Biochemist: The target is [ribosomal protein bS18]-alanine N-acetyltransferase from Acetobacteraceae.

Target sequence: MELSAVGLEAARLLSVLHHAAFLGREPWDETAIGQILALQGVEAWLACVQGSSSEQGMVPVGFIISRYVMDEGEILSLGVHPDWQRRGIARSLLAHVVKRAQQNKATLFLEVRFSNEAAFGLYGQFGFQQVAVRRRYYEDGEDARLLRWSPG

Starting minibinder: DIKFDFDAAELGQLSPETRSILKSSLVLIKEGNLPEYDKFGLVRHAKRMLEEGASEEEYEEFKKYIETAIEEQKILDKIIYKRPSRRIYQ

Structure prediction before any mutation:
């Protein structure tokens, strides 16, 4: 598995992965991704793996997008293509961003659905801690946990 | 709550022009549409600049950085606030 930094050139690809990862429901389109990637302090990382067939090269399968304002970072989106889930790709992407935050002495924040126990568990393994609840944060009215990670 | 308690002696060492830039930056941080954790980080950076004797040019750059962050937050809020979720798929 290889991780690469990407920019505006990857906006279409990231939108495709975002659509796939969020099952086509209210995903960020190419225009929205492009706008995010143009913001100051935004970083995007792409995960690529060896394709399933011997004829395929590296296949893009996941992404993580973060934004920093000074030493305060936010994970804006983390997704893995459904066909490649449960193989440690999200963990690898998150580990990369946490490592970079550690190196830069930056704090990280993110929101996660209350119902997404798997994600909450994963973030907990990296040392993210809940610091707040955002009531009715999601469009369907579900609350979010606000999680914080600090460099140690 | 964001703490705006700056060292009075350090503030007094700034030129009037530089102090004005810092004060206007703090107003932008306080009143700007930014997440609380971004405001906390910006104030912490301002305190470090003051402690370290940053130049007027550095204060001007910081103010522009704050202005950009506020404007771009409007773009980000329109995209994120109305999106369904951030999910991890393993």
């Amino acid at each position: 598995m290889e991780l690469s930094a990407v920019g505006l050139e990857a906006a279409r690809l990231l939108s495709v992965l975002h659509h796939a990862a969020f099952l086509g429901r209210e995903p960020w389109d190419e225009t929205a991704i492009g706008q995010i990637l143009a913001l100051q302090g935004v970083e995007a990382w792409l995960a690529c793996v060896q394709g399933s067939s011997s004829e395929q090269g590296m296949v893009p399968v996941g992404f993580i997008i973060s934004r920093y304002v000074m030493d305060e970072g936010e994970i804006l989106s983390l997704g893995v293509h459904p066909d490649w889930q449960r193989r440690g790709i999200a963990r690898s992407l998150l580990a990369h961003v946490v490592k970079r935050a550690q190196q830069n002495k930056a704090t990280l924040f993110l929101e996660v659905r209350f119902s997404n126990e798997a994600a909450f568990g994963l973030y907990g393994q990296f040392g993210f801690q809940q610091v707040a609840v955002r009531r009715r944060y999601y469009e369907d009215g579900e609350d979010a946990r606000l999680l914080r990670w600090s460099p140690g | 709550d964001i703490k705006f308690d700056f060292d009075a002696a350090e503030l007094g060492q700034l030129s009037p022009e530089t102090r004005s830039i810092l004060k206007s930056s703090l107003v932008l941080i306080k009143e700007g549409n930014l997440p609380e954790y971004d405001k906390f980080g910006l104030v912490r950076h301002a305190k470090r600049m003051l402690e370290e004797g940053a130049s007027e040019e550095e204060y001007e750059e910081f103010k522009k950085y704050i202005e950009t962050a506020i404007e771009e937050q409007k773009i980000l809020d329109k995209i994120i606030y109305k999106r369904p979720s951030r999910r991890i798929y393993q």

Structural biologist: All structures and binding effects here are computed predictions, not experimental measurements.

Biochemist: What happens in the first trial, with the binder mutations E72→Q/I79→T?

Structural biologist: In helix 4, E72 lies against target L39 and hydrogen-bonds to the Q40 backbone, while I79 touches target W28, A32 and I36. The pair is expected to make little difference and is not kept. Glutamine preserves the hydrogen bond, suggesting that it needs no charge, while the smaller threonine loses target W28.

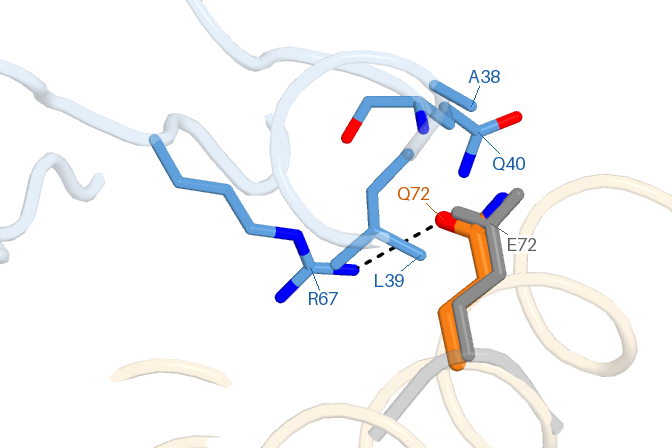
Binder E72→Q, with the old side chain gray, the new one orange, and target L39, Q40 and R67 blue. Here and below, any dashes link polar atoms that lie close in one sampled model; the description keeps to bonds found in a majority of the models.

Biochemist: What about H45→K/Q90→N?

Structural biologist: H45, in helix 3, touches target M70, and the terminal Q90 pairs its backbone with that of target R86. This is expected to hurt. Lysine still reaches M70, but asparagine loses the pairing, and binder R86 loses its salt bridge to target E74. A loosened tail may be responsible, though neither mutation is isolated.

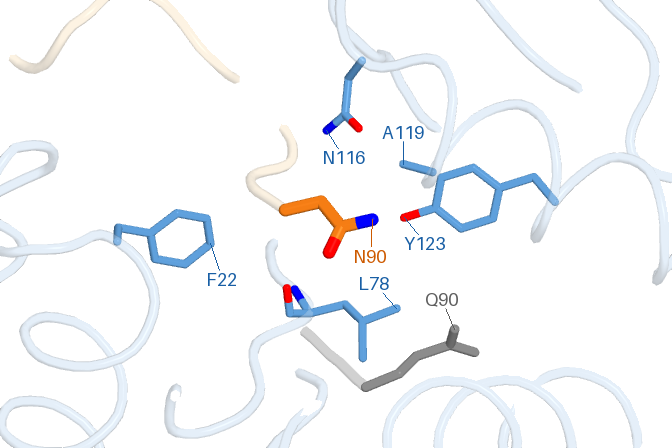
Q90→N near target F22, L78 and N116, with the old binder laid onto the new pose.

Biochemist: And E72→D alone?

Structural biologist: Shortening this glutamate, which meets target L39 and the Q40 backbone, is expected to help, making this the best design so far. Aspartate retains both contacts, and the backbone of binder A69 gains a hydrogen bond to target R67. Perhaps the shorter side chain lets helix 4 settle more favorably.

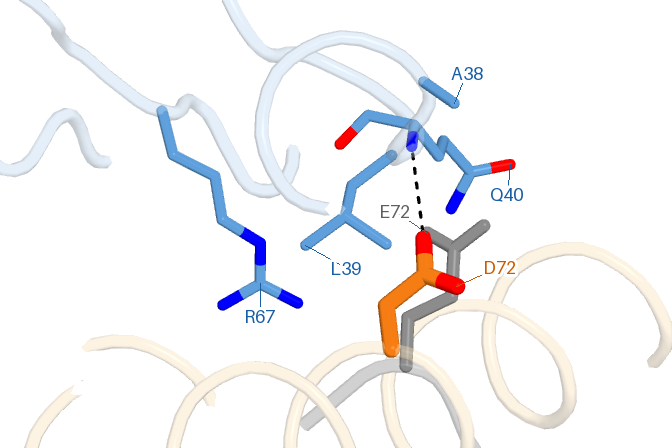
E72→D beside target L39, Q40 and R67.

Biochemist: Building on that, what does D72→E/R87→T/Q90→N do?

Structural biologist: D72 holds target L39 and Q40; in the tail, R87 grazes target E111, and Q90 now has no steady partner. The combination is expected to hurt badly. Binder I88 gains a backbone bond to target L78, but A69 loses its bond to target R67. Undoing the aspartate probably accounts for part of the cost.

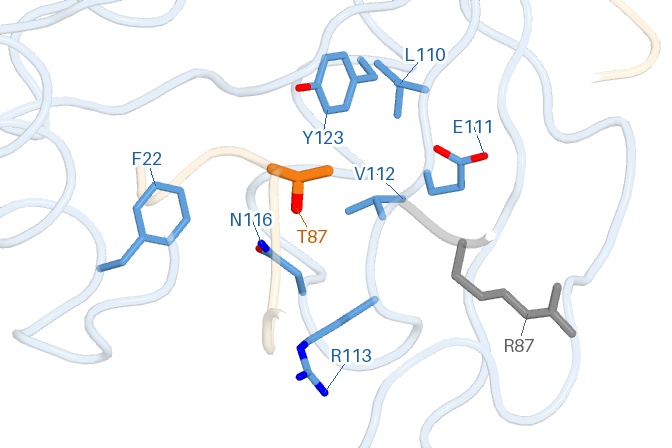
R87→T near target E111, V112 and Y123, with the old binder laid onto the new pose.

Biochemist: How does Y81→F fare?

Structural biologist: Y81, in helix 4, rests against target Y137. No real change is expected, so tyrosine stays. The pose shifts and phenylalanine only brushes Y137, suggesting that neither the hydroxyl nor this aromatic contact matters much.

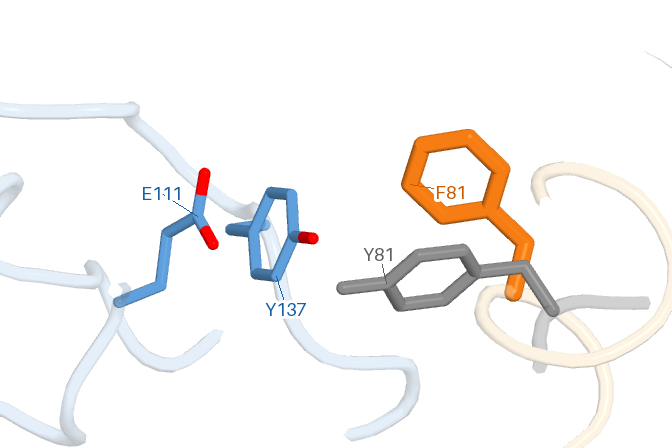
Y81→F with target E111 and Y137.

Biochemist: And Y65→A/R83→A?

Structural biologist: Y65, in helix 4, both packs against and hydrogen-bonds with target Q40 and M70, whereas R83 in the tail skims target R136 and Y137. Trimming both is expected to hurt. The binder shifts and finds other contacts, including a salt bridge from its R48 to target D71, but A65 hardly reaches Q40 or M70. Losing the tyrosine's ring and hydroxyl is the likelier cause.

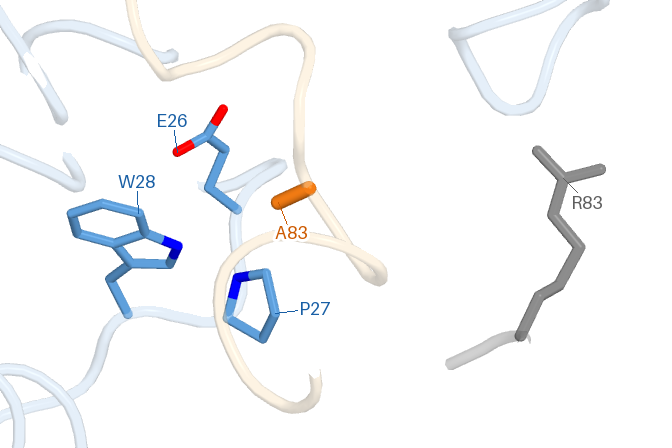
R83→A near target E26, P27 and W28, with the old binder laid onto the new pose.

Biochemist: What comes of D72→E/Y89→R?

Structural biologist: D72 sits against target L39 and Q40, while Y89 has no stable contact. These mutations are expected to hurt a great deal. Arginine finds no partner either, the pose moves, and binder A69 again loses its bond to target R67. That fits a preference for aspartate at 72, although the contacts don't explain so large a drop.

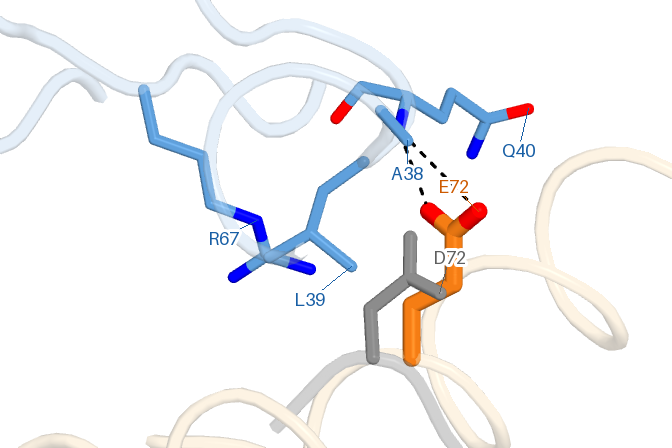
D72→E beside target L39, Q40 and R67.

Biochemist: What about A69→E?

Structural biologist: This is the helix 4 alanine whose backbone bonds to target R67. Glutamate is expected to hurt. It makes a salt bridge with R67, hydrogen-bonds to target Q40 and touches target V69, yet the pose shifts. The likely lesson is that attractive new contacts may not repay the cost of fitting a larger side chain into a tight spot.

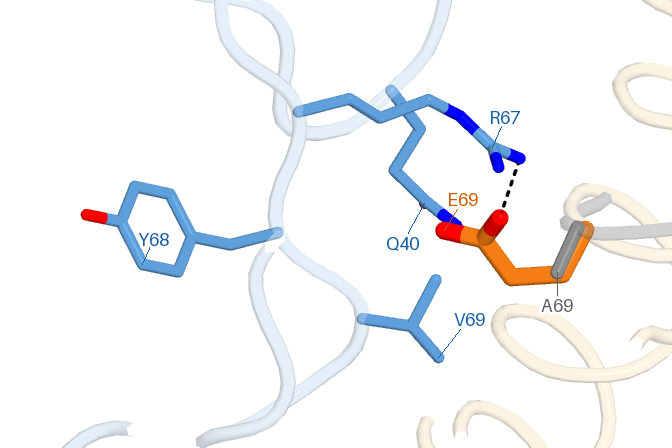
A69→E among target Q40, R67 and V69.

Biochemist: And R44→N/A69→P?

Structural biologist: R44, in helix 3, forms salt bridges with target D71 and E72, and A69 bonds to target R67. The pair is expected to hurt severely. The binder can no longer be placed reliably, so its contacts are unknown. Asparagine removes a complementary charge and proline tends to break helices; either could be responsible.

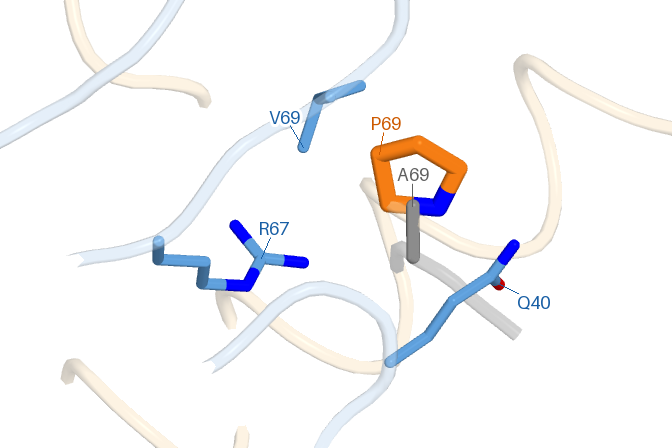
A69→P with target Q40, R67 and V69.

Biochemist: What does G41→A/R87→I do?

Structural biologist: G41, in helix 3, only grazes target D71 and E72, as R87 does target E111. Together the mutations are expected to help, and both enter the best design so far. Alanine now rests on target E72 and isoleucine on target Y123. Alanine also favors a helix more than glycine does, so packing and helix stability may both contribute.

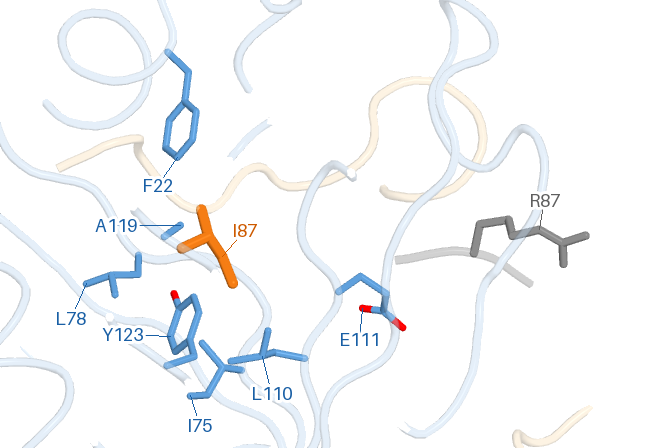
R87→I near target F22, E111 and Y123, with the old binder laid onto the new pose.

Biochemist: How about Y65→Q/T68→W/L76→V?

Structural biologist: All lie in helix 4: Y65 on target Q40 and M70, T68 on Q40, and L76 among target I36, L39, R67 and L76. This trial is expected to hurt greatly, and no dependable pose emerges. Losing an aromatic ring, adding a bulky one and shortening a well-packed leucine could each spoil the fit.

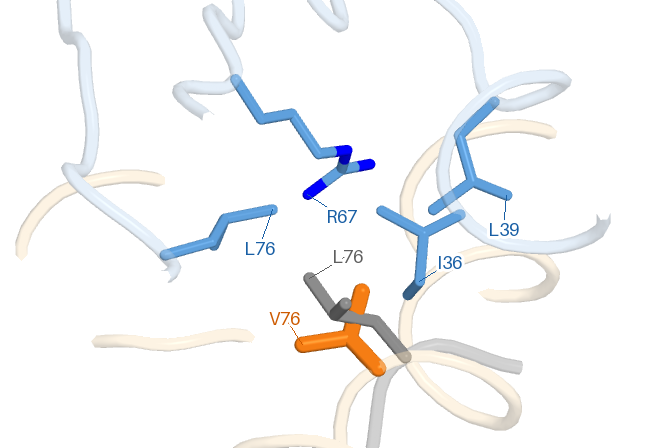
Binder L76→V with target I36, L39, R67 and L76.

Biochemist: And D38→S/E56→L/T68→K?

Structural biologist: D38, in helix 3, touches target V69 and forms a salt bridge with target R67. In helix 4, E56 has no steady partner and T68 meets target Q40. The set is expected to help, and all three carry forward. Serine keeps V69 but gives up the salt bridge, lysine keeps Q40, and leucine stays unengaged. The contacts don't explain the gain, though a less negative binder might suit the acidic target D71 and E72.

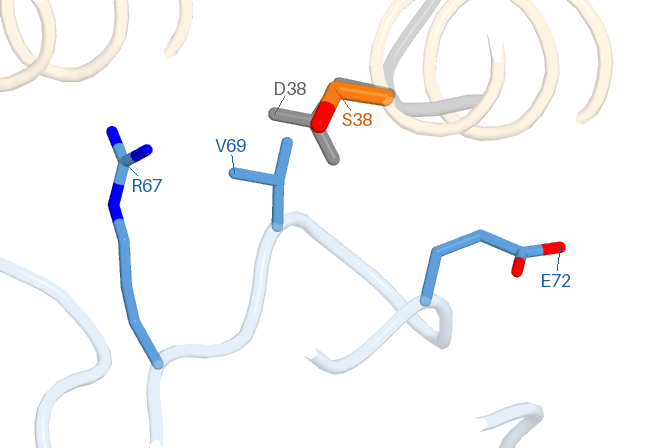
D38→S beside target R67, V69 and E72.

Biochemist: What happens with L42→F/F62→S?

Structural biologist: L42, in helix 3, covers target V69 and M70, and F62 reaches M70 from helix 4. Changing both is expected to hurt. F42 keeps the leucine's partners, but S62 loses contact, and binder A41 comes off target E72. The methionine probably loses part of its hydrophobic cover.

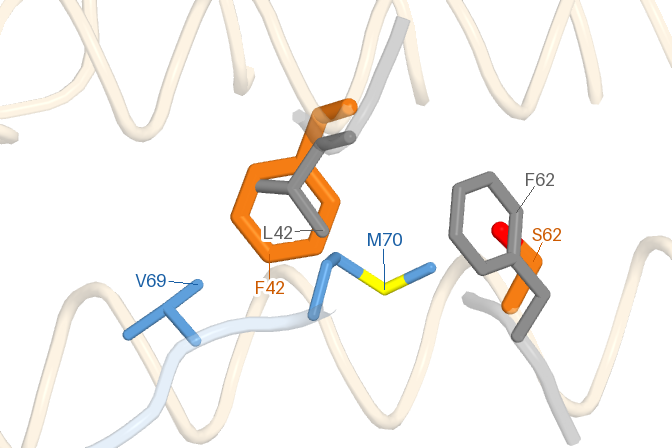
L42→F/F62→S around target V69 and M70.

Biochemist: And S85→K/I88→N, in the tail?

Structural biologist: S85 touches target R113, and I88 touches target F22. The expected effect is about neutral, and neither mutation is kept. Both contacts vanish while binder K82 picks up target Y137, suggesting that these tail contacts are easily traded.

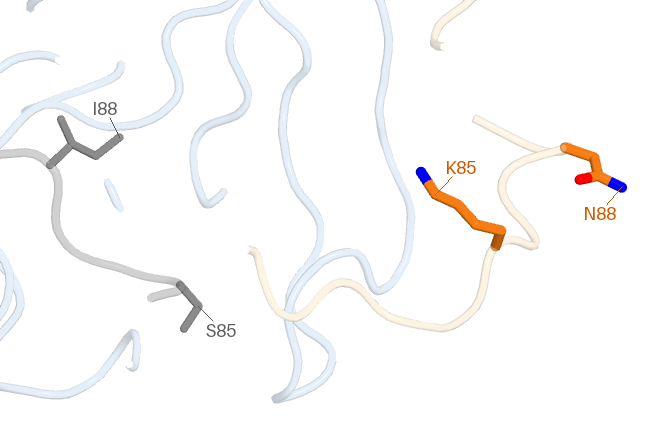
S85→K/I88→N, with the old binder laid onto the new pose.

Biochemist: What about A69→L/R86→K/I87→R?

Structural biologist: A69 has its backbone bond to target R67, binder R86 has no settled partner, and I87 now just brushes target F22, L78 and N116. This combination is expected to hurt substantially. Leucine presses against target Q40 and V69, binder Y65 loses its backbone bond to Q40, and neither new tail residue engages. Crowding at 69 is a plausible cause, as with glutamate.

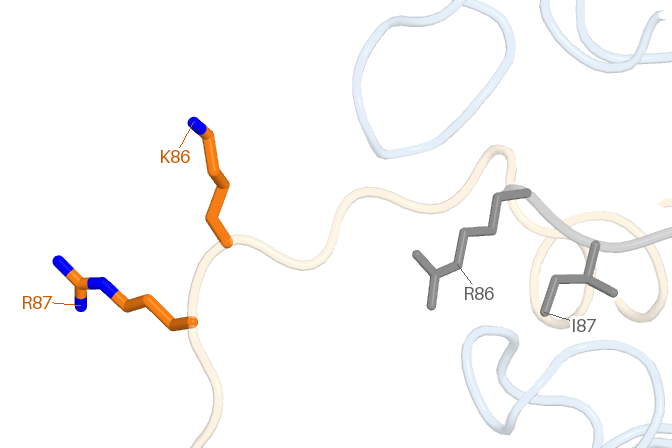
R86→K/I87→R, with the old binder laid onto the new pose.

Biochemist: What does R86→K do by itself?

Structural biologist: That binder arginine has no lasting contact, and replacing it is expected to neither help nor hurt, so it stays. The pose shifts, with lysine just reaching target V133 and R135. This mutation alone is therefore unlikely to explain the previous trial.

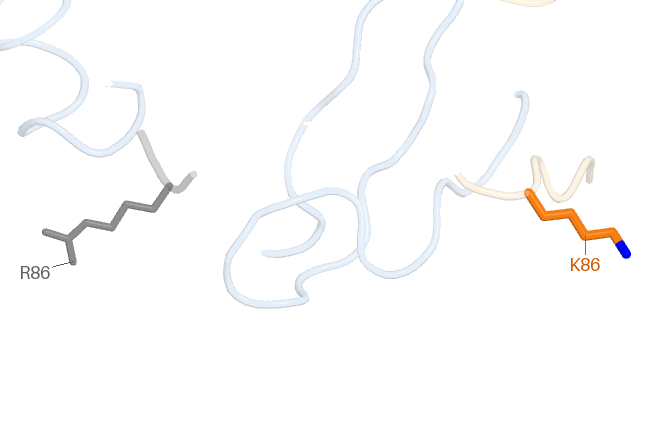
Binder R86→K, with the old binder laid onto the new pose.

Biochemist: And K82→G/I87→R?

Structural biologist: K82, at the end of helix 4, skims target E26, and I87 lightly touches target F22, L78 and N116. Little change is expected, and the pair is not adopted. Glycine makes no steady contact, while arginine lies on F22 near the positive target R25 and R113, so packing and repulsion may cancel. This tolerance further points to A69→L as the trouble in the earlier triple.

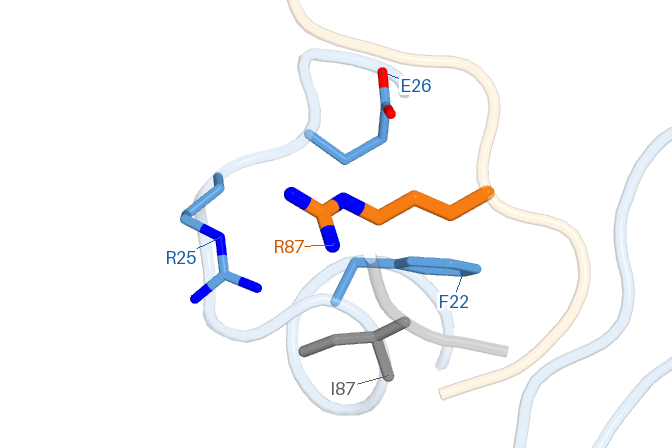
I87→R near target F22, R25 and E26.

Biochemist: Which design comes out best overall?

Structural biologist: The one carrying D38→S/G41→A/E56→L/T68→K/E72→D/R87→I. Together these are expected to help greatly relative to the start, and the interface is predicted with confidence.

Final sequence: DIKFDFDAAELGQLSPETRSILKSSLVLIKEGNLPEYSKFALVRHAKRMLEEGASLEEYEEFKKYIEKAIEDQKILDKIIYKRPSRIIYQ

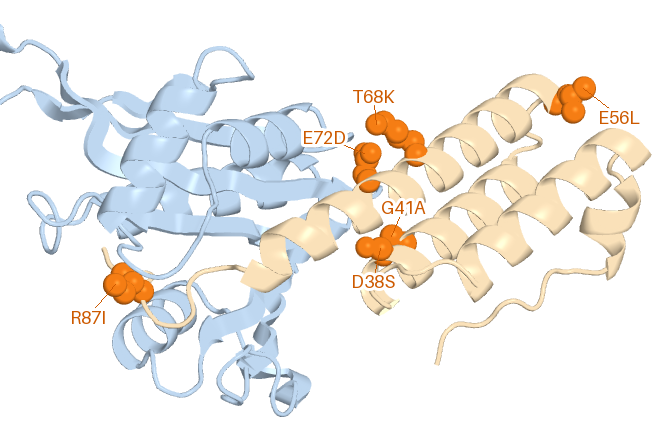
The final complex, with the target pale blue, the binder pale orange and side chains that differ from the start as orange spheres.

Biochemist: So what does this target want from a binder?

Structural biologist: The predictions favor an interface carried by helices 3 and 4. Binder L42, H45, F62 and Y65 surround target M70 with aliphatic and aromatic side chains, while binder L76, I79 and I80 cover the hydrophobic patch of target W28, I36 and L39. A positive side chain at binder 44 complements target D71 and E72, and binder Q73 hydrogen-bonds to target R67. Support for these positions comes from modelled contacts and, for some, combined mutations, so their individual worth is uncertain.

Single mutations give the clearest preferences: aspartate over glutamate at binder 72, and alanine over glutamate at 69, where small size seems to matter. Binder A41 with I87, and S38 with L56 and K68, are favored only as groups. The predictions argue against bulk or proline at 69, stripping the rings at 62 and 65, and adding a salt bridge at the expense of fit. Tail contacts come and go, making them a less dependable foundation than the two helices.